The target is the flagellar export chaperone FliS from a Planctomycetaceae bacterium: MMGADEYLETQVMTATPHQLHLMVVDGAIRFAKQAEAAFADEDFETYHFSLNRAREFVNELIGGLNPDHAEELVNRLKGLFGFVYQNLVRADLERDPQLVRDALTILGMHRETWCQLGAALSAEQQQAPTGSQGEGNPGPREPHLPGNSWVS

The starting design is an 87-residue helical minibinder: DDEEVLEKIIKKVEKAFDIIEELPEELKNEKDEEIIAKLGEEIVEILEEILKELSESDDEEIILIGMLFVAIVIDYLYYLFRRIRKR

The site is largely helical. The binder's fourth helix lies across a mostly nonpolar surface that includes the target's Pro17, Leu77, Trp114 and Leu117 and extends to its Met109, His110 and Thr113. The first helix meets the target's Leu73 and Arg76, while the third reaches the target's helical stretch from Leu117 to Gln125. All structures and effects on binding described here come from computational prediction, not from laboratory measurement. Every change is made in the binder and judged against the running best, initially the starting design.

The first trial puts alanine in place of Val70 and leucine in place of Ala71, fourth-helix residues that rest against the target's Leu117 and Trp114, respectively. This binder is predicted to bind far more weakly than the running best, and no reliable complex emerges. A lost contact at position 70 or crowding at 71 could be responsible, but the pair cannot distinguish them.

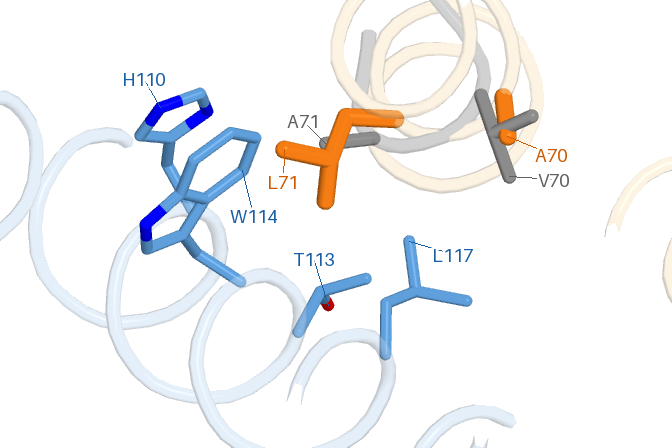
Leucine in place of Ala71 and alanine in place of Val70, with old side chains gray, new ones orange, and the target's His110, Thr113, Trp114 and Leu117 blue. These views use one predicted model apiece and draw its polar contacts as dashes; the discussion ignores those that don't recur across predictions.

Next come histidine in place of Met67 and glycine in place of Ala71. The methionine spans the target's His18, Trp114, Leu117 and Leu121, and the alanine adjoins the same tryptophan. According to the prediction, the pair makes the binder much worse at holding the target, leaving its placement uncertain. A polar ring may substitute poorly for a flexible nonpolar chain, and glycine may loosen the helix.

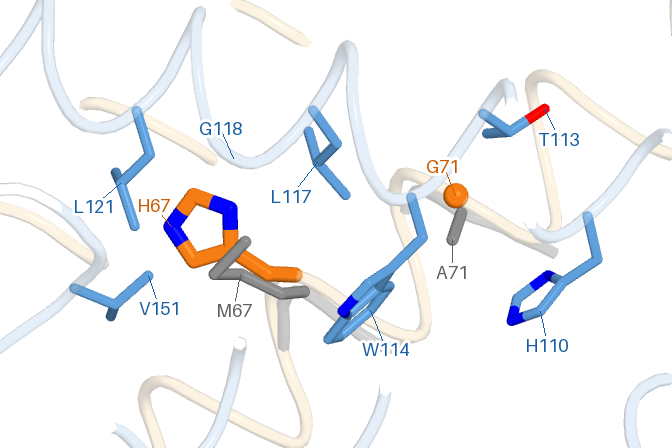
Histidine in place of Met67 and glycine in place of Ala71, overlaid on the earlier pose near the target's Trp114, Leu117 and Leu121.

Consider phenylalanine alone in place of Ala71, whose methyl group meets the target's Trp114. It severely hurts predicted binding, and the model finds no dependable arrangement of the chains. The likely inference is that the helix lies too close to the target here to admit an aromatic ring.

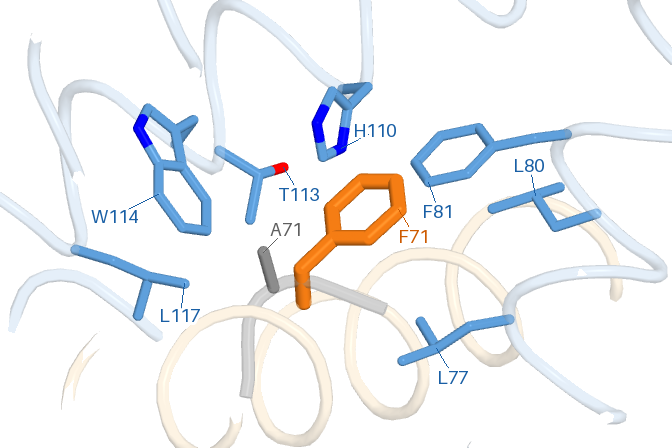
Phenylalanine in place of Ala71, with the target's His110, Thr113, Trp114 and Leu117.

The following trial evaluates proline in place of Phe69, which contacts the target's Leu73 and Leu77, and leucine in place of Ile72, which contacts the target's Leu77, Leu80 and Phe81. Computed binding is far weaker, again without a trustworthy complex. Proline is the natural suspect, since it removes the ring and interrupts helical hydrogen bonding, although this trial does not isolate it.

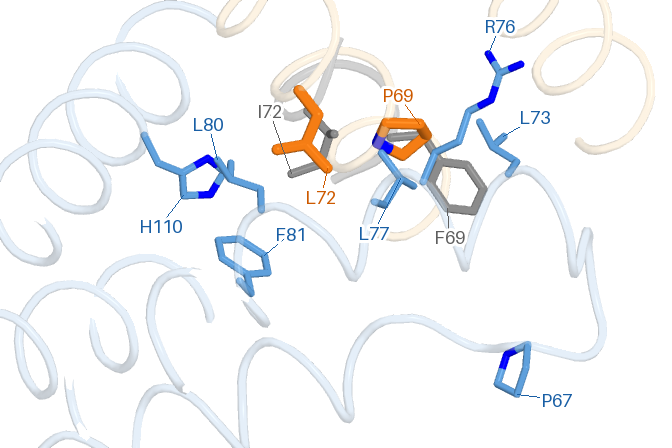
Proline in place of Phe69 and leucine in place of Ile72, near the target's Leu73, Leu77, Leu80 and Phe81.

Methionine in place of Phe17 is then combined with leucine in place of Phe69. Both rings lie against the target's Leu73, with the first also reaching its Arg76 and the second its Leu77. The prediction finds the binder about as good as before at holding the target. It shifts position: Met17 meets the target's Leu77, Leu69 only grazes that residue, and the binder's Ile72 leaves the target's Leu80. This patch apparently accepts nonpolar side chains other than rings. Neither change is kept.

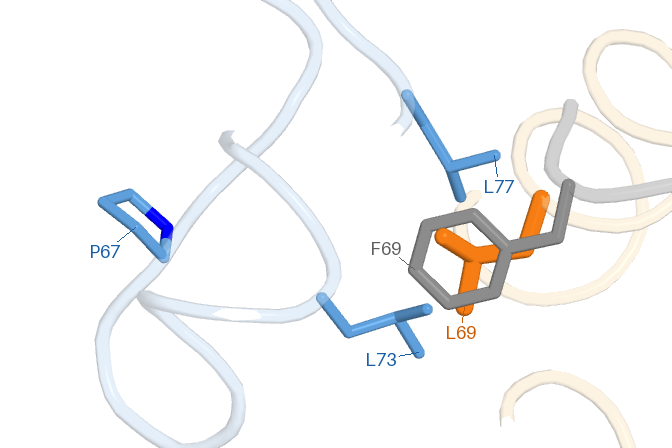
Leucine in place of Phe69, with the target's Pro67, Leu73 and Leu77.

Farther along the fourth helix lies the case of lysine in place of Tyr78, whose ring rests on the target's Met109. The change helps predicted binding. Lysine retains that contact while adding a salt bridge to the target's Glu112 and a hydrogen bond to its Thr113. A hydrocarbon stem ending in a positive charge seems well matched to a nonpolar spot bordered by an acid. Lys78 is carried forward in the new running best.

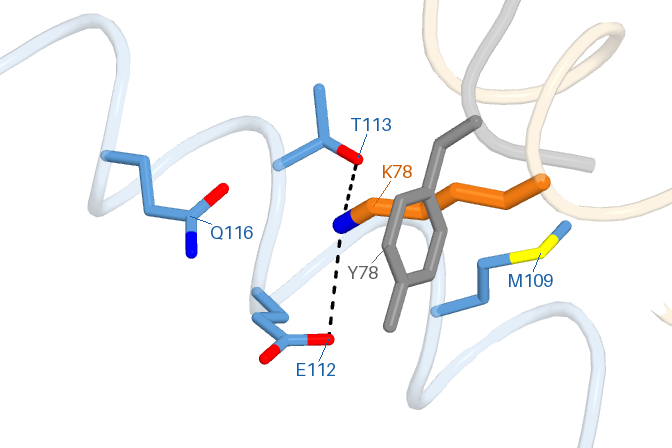
Lysine in place of Tyr78, with the target's Met109, Glu112, Thr113 and Gln116.

The next variant has tyrosine in place of Ala37, a third-helix residue with no persistent target contact. It is expected to bind about as strongly as the running best. Tyrosine finds no lasting partner either, probably because it is too far from the target, and the binder's Ile72 loses contact with the target's Leu80. The change is not retained.

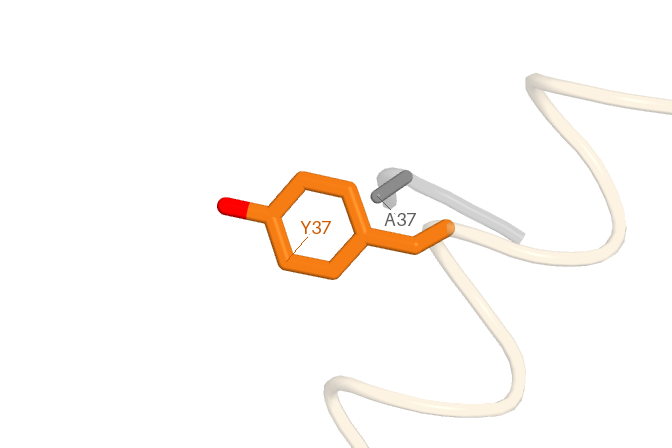
Tyrosine in place of Ala37, with the earlier binder overlaid on the new pose and no target residue near enough to draw.

Tyrosine in place of Phe17 is tested with serine in place of Leu54. The phenylalanine contacts the target's Leu73 and Arg76, whereas the leucine just brushes its Leu121. In the model, the binder becomes much worse at holding the target. It moves, leaving Tyr17 marginally touching the target's Arg76 and Ser54 without a steady partner. The binder's Ser55 also loses the target's Glu124 and Gln125, and new contacts with the target's Leu65 and Asn66 evidently do not compensate. Either new hydroxyl may be unwelcome where a nonpolar side chain stood.

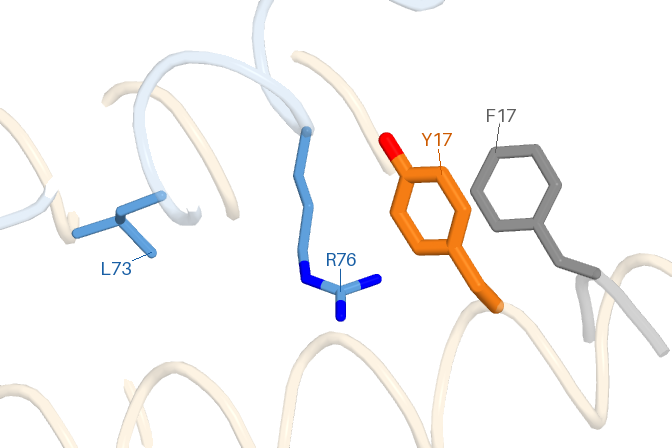
Tyrosine in place of Phe17, with the target's Leu73 and Arg76.

Attention turns to methionine in place of Leu64, which sits against the target's Pro17 and Trp114. Predicted binding is essentially unchanged. Methionine preserves both contacts and also reaches the target's His21, suggesting that the two nonpolar chains serve similarly and that an added contact need not bring a gain. Leu64 stays.

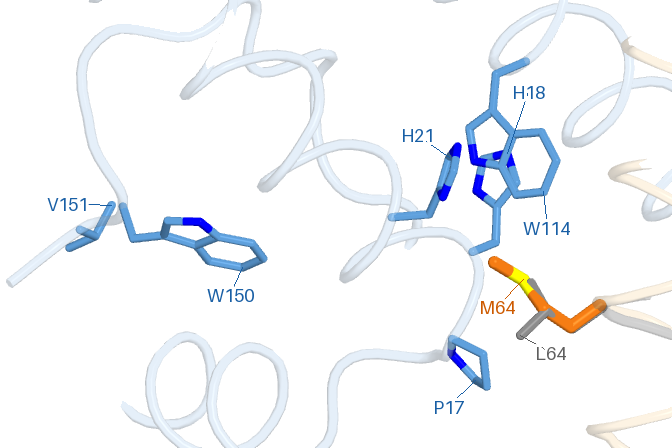
Methionine in place of Leu64, with the target's Pro17, His18, His21 and Trp114.

A further trial evaluates tryptophan in place of Asp59 and tyrosine in place of Asp75. The former is a loop residue with no stable target contact; the latter touches the target's Leu80 and Met109 and forms hydrogen bonds to its His110 and Thr113. This binder is predicted to bind far more weakly, with no credible docking arrangement. Tyrosine may be too bulky for position 75, but a disturbed loop cannot be excluded.

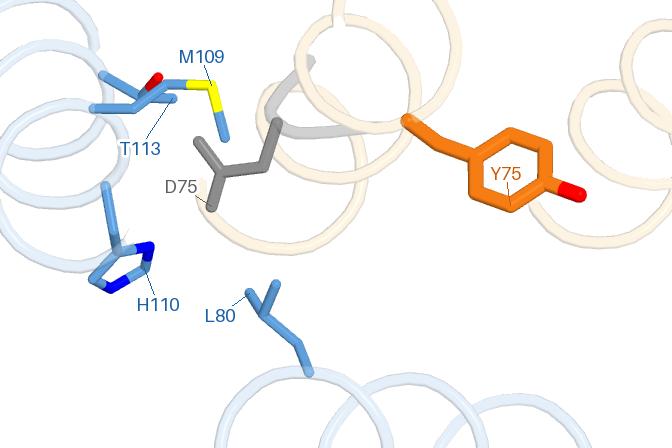
Tyrosine in place of Asp75, overlaid on the earlier pose with the target's Leu80, Met109, His110 and Thr113.

Aspartate in place of Ala71 brings a charge to the position facing the target's Trp114. According to the prediction, it makes the binder much worse at holding the target. Asp71 nevertheless touches the target's His110, Thr113, Trp114 and Leu117, with hydrogen bonds to the histidine and the tryptophan backbone, while the binder's Leu6 loses the target's His69. Those bonds probably fail to repay the cost of removing water from a carboxylate in so enclosed a spot.

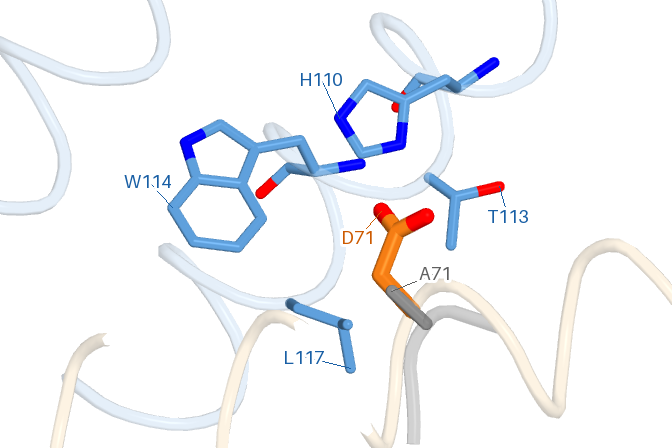
Aspartate in place of Ala71, with the target's His110, Thr113, Trp114 and Leu117.

Now consider isoleucine in place of Ala71, again opposite the target's Trp114. It greatly harms computed binding, and no convincing complex is obtained. Taken with phenylalanine, this suggests that nonpolar character cannot make up for excess volume here.

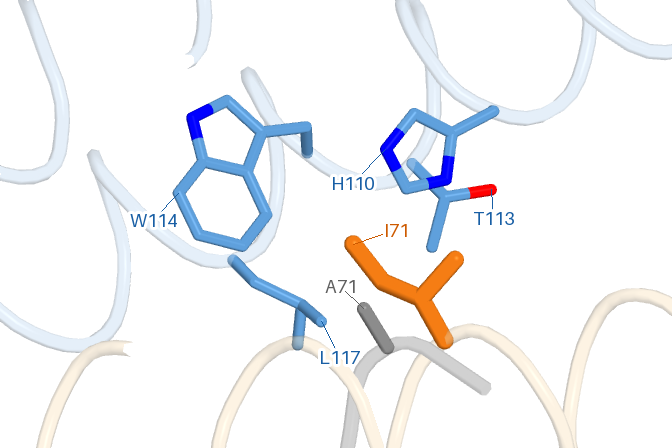
Isoleucine in place of Ala71, with the target's His110, Thr113, Trp114 and Leu117.

On the third helix, the next trial puts asparagine in place of Val44, which has no regular target contact, and alanine in place of Ser55, which touches the target's Glu124 and Gln125. The variant is predicted to bind more strongly than the running best. Ala55 keeps both neighbours, while Asn44 and the binder's unchanged Leu47 now meet the target's Trp150. The gain may reflect this added surface, alanine's preference for helices, or both. The two changes join Lys78 in the new running best.

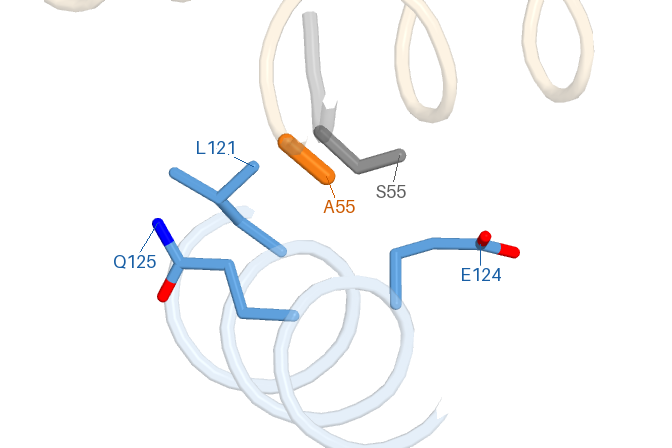
Alanine in place of Ser55, with the target's Leu121, Glu124 and Gln125.

Leucine in place of Ile72 returns on its own, at a position that now contacts the target's Arg76 and Leu77. The model rates the binder no better or worse at holding the target. Leucine keeps both partners, though the binder's Asp75 loses the target's Met109 and its Lys78 loses a hydrogen bond to the target's Gln116. Either isomer seems to fit, which strengthens the suspicion against proline in the earlier pairing. Ile72 is retained.

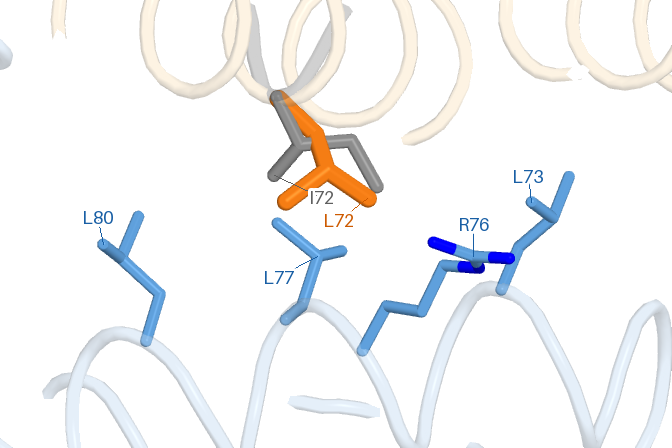
Leucine in place of Ile72, with the target's Leu73, Arg76, Leu77 and Leu80.

The next case is proline in place of both Glu21 and Ala55. The glutamate forms a salt bridge with the target's Arg76, and the alanine adjoins its Glu124 and Gln125. The pair sharply reduces predicted binding. The binder shifts, with Pro21 scarcely reaching the arginine and Pro55 lying against the target's Leu121 and Gln125. The lost salt bridge and distortion of either helix are plausible causes that cannot be separated.

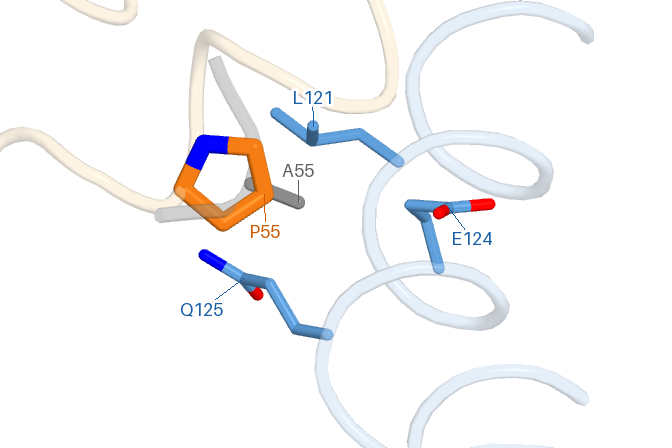
Proline in place of Ala55, with the target's Leu121, Glu124 and Gln125.

Another trial evaluates leucine in place of both Ile72 and Asp75. The isoleucine contacts the target's Arg76 and Leu77, while the aspartate touches its Met109 and hydrogen-bonds to its His110 and Thr113. Expected binding is about as strong as that of the running best. Leu72 keeps its partners, but Leu75 retains only the methionine, and some binder contacts with the target's Leu73 and Trp150 disappear. The aspartate's hydrogen bonds thus seem dispensable, perhaps because leucine is less costly to bury. Neither change is adopted.

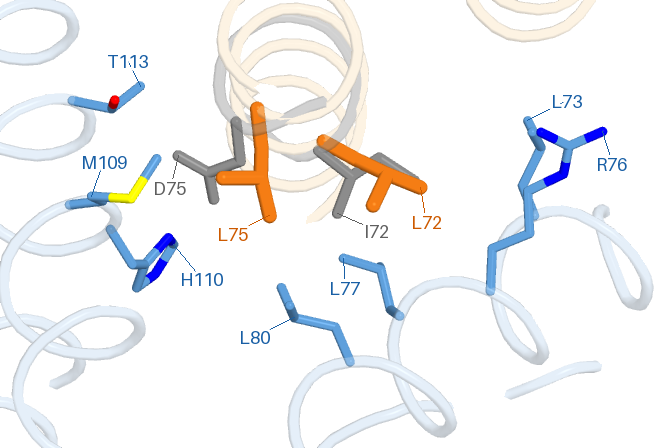
Leucine in place of both Asp75 and Ile72, near the target's Arg76, Leu77, Met109, His110 and Thr113.

Isoleucine in place of Ala37 is then paired with threonine in place of Ala71. The first alanine has no lasting target contact, and the second now lightly touches the target's His110, Thr113, Trp114 and Leu117. According to the prediction, the binder holds the target about equally well. Ile37 remains without a partner, while Thr71 settles against the target's His110, Thr113 and Trp114. Other contacts are exchanged, including a new salt bridge between the binder's Asp18 and the target's Arg76. Threonine, uncharged and smaller than isoleucine, apparently fits the limited space. Both alanines stay.

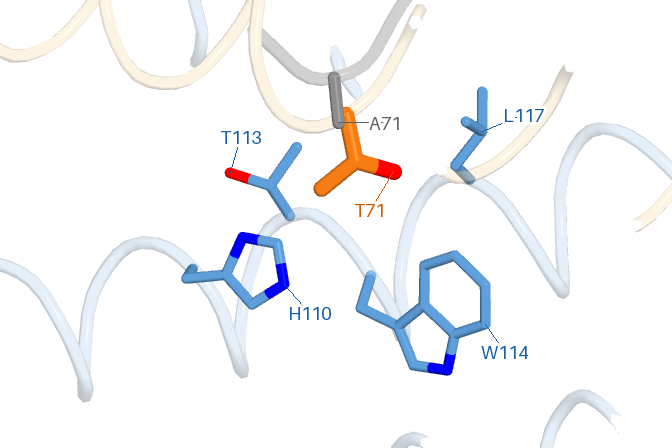
Threonine in place of Ala71, with the target's His110, Thr113, Trp114 and Leu117.

Consider next tyrosine in place of Phe69 with glutamate in place of Ala71. The ring lies among the target's Ala70, Leu73, Val74 and Leu77, and the alanine skims the surface around its Trp114. The combination badly hurts predicted binding and leaves the complex poorly defined. Glutamate brings both bulk and charge, consistent with the earlier losses at position 71, although tyrosine's hydroxyl may also suit its nonpolar surroundings poorly.

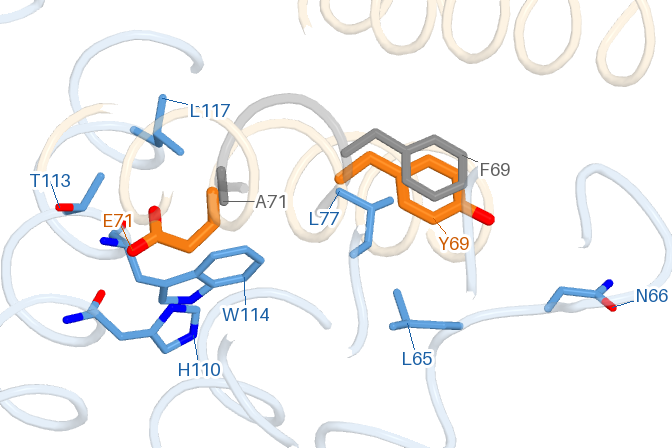
Tyrosine in place of Phe69 and glutamate in place of Ala71, near the target's Leu65, Leu77, His110 and Trp114.

The next binder carries aspartate in place of Glu48, which has no steady target partner, and methionine in place of Phe81, which rests on the target's Val151. It is predicted to bind about as strongly as the running best. Asp48 makes only glancing contact with the target's Trp150, and Met81 keeps the valine contact. These conservative changes probably preserve what little the positions require, and neither is carried forward.

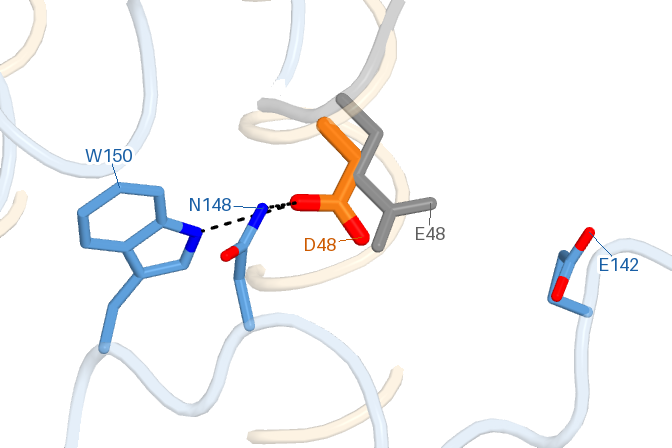
Aspartate in place of Glu48, with the target's Glu142, Asn148 and Trp150.

The best design overall has asparagine in place of Val44, alanine in place of Ser55 and lysine in place of Tyr78. It is predicted to bind far better than the starting design, through a confidently modelled interface, and its sequence is: DDEEVLEKIIKKVEKAFDIIEELPEELKNEKDEEIIAKLGEEINEILEEILKELAESDDEEIILIGMLFVAIVIDYLKYLFRRIRKR

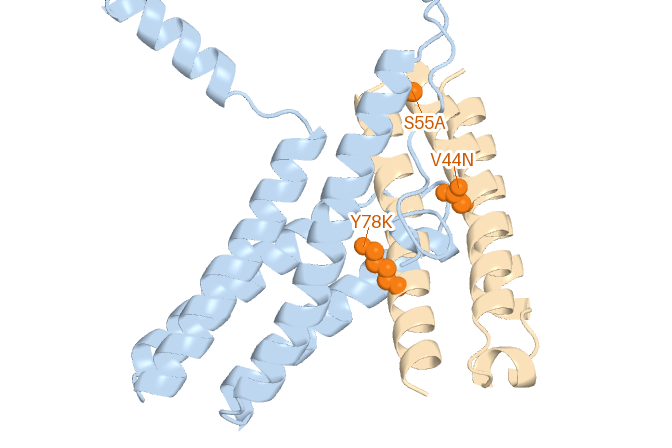
The whole final complex, with the target pale blue, the binder pale orange, and side chains that differ from the start as orange spheres.

The predictions favor a binder whose fourth helix presents a close-fitting nonpolar face. Its Leu64, Met67, Leu68 and Val70 cover the region around the target's Trp114 and Leu117, while its Phe69 and Ile72, together with Phe17 on the first helix, cover the target's Leu73 and Leu77. Similar nonpolar side chains are tolerated at binder positions 17, 64, 69 and 72. Position 71 is the most clearly constrained and calls for a small, uncharged residue such as alanine or threonine.

Around this core, the predictions favor lysine at binder position 78, opposite the target's Glu112, and the combination of Asn44 and Ala55, with which the third helix reaches the target's Trp150. The binder's Glu21 pairs with the target's Arg76, though its contribution is never isolated, and position 75 accepts either aspartate or leucine. The clearest things to avoid are bulk and negative charge at position 71. On the less direct evidence of paired changes, the predictions also disfavor proline or glycine in the contacting helices, polar replacements for nonpolar residues at the interface, and a large ring at position 75.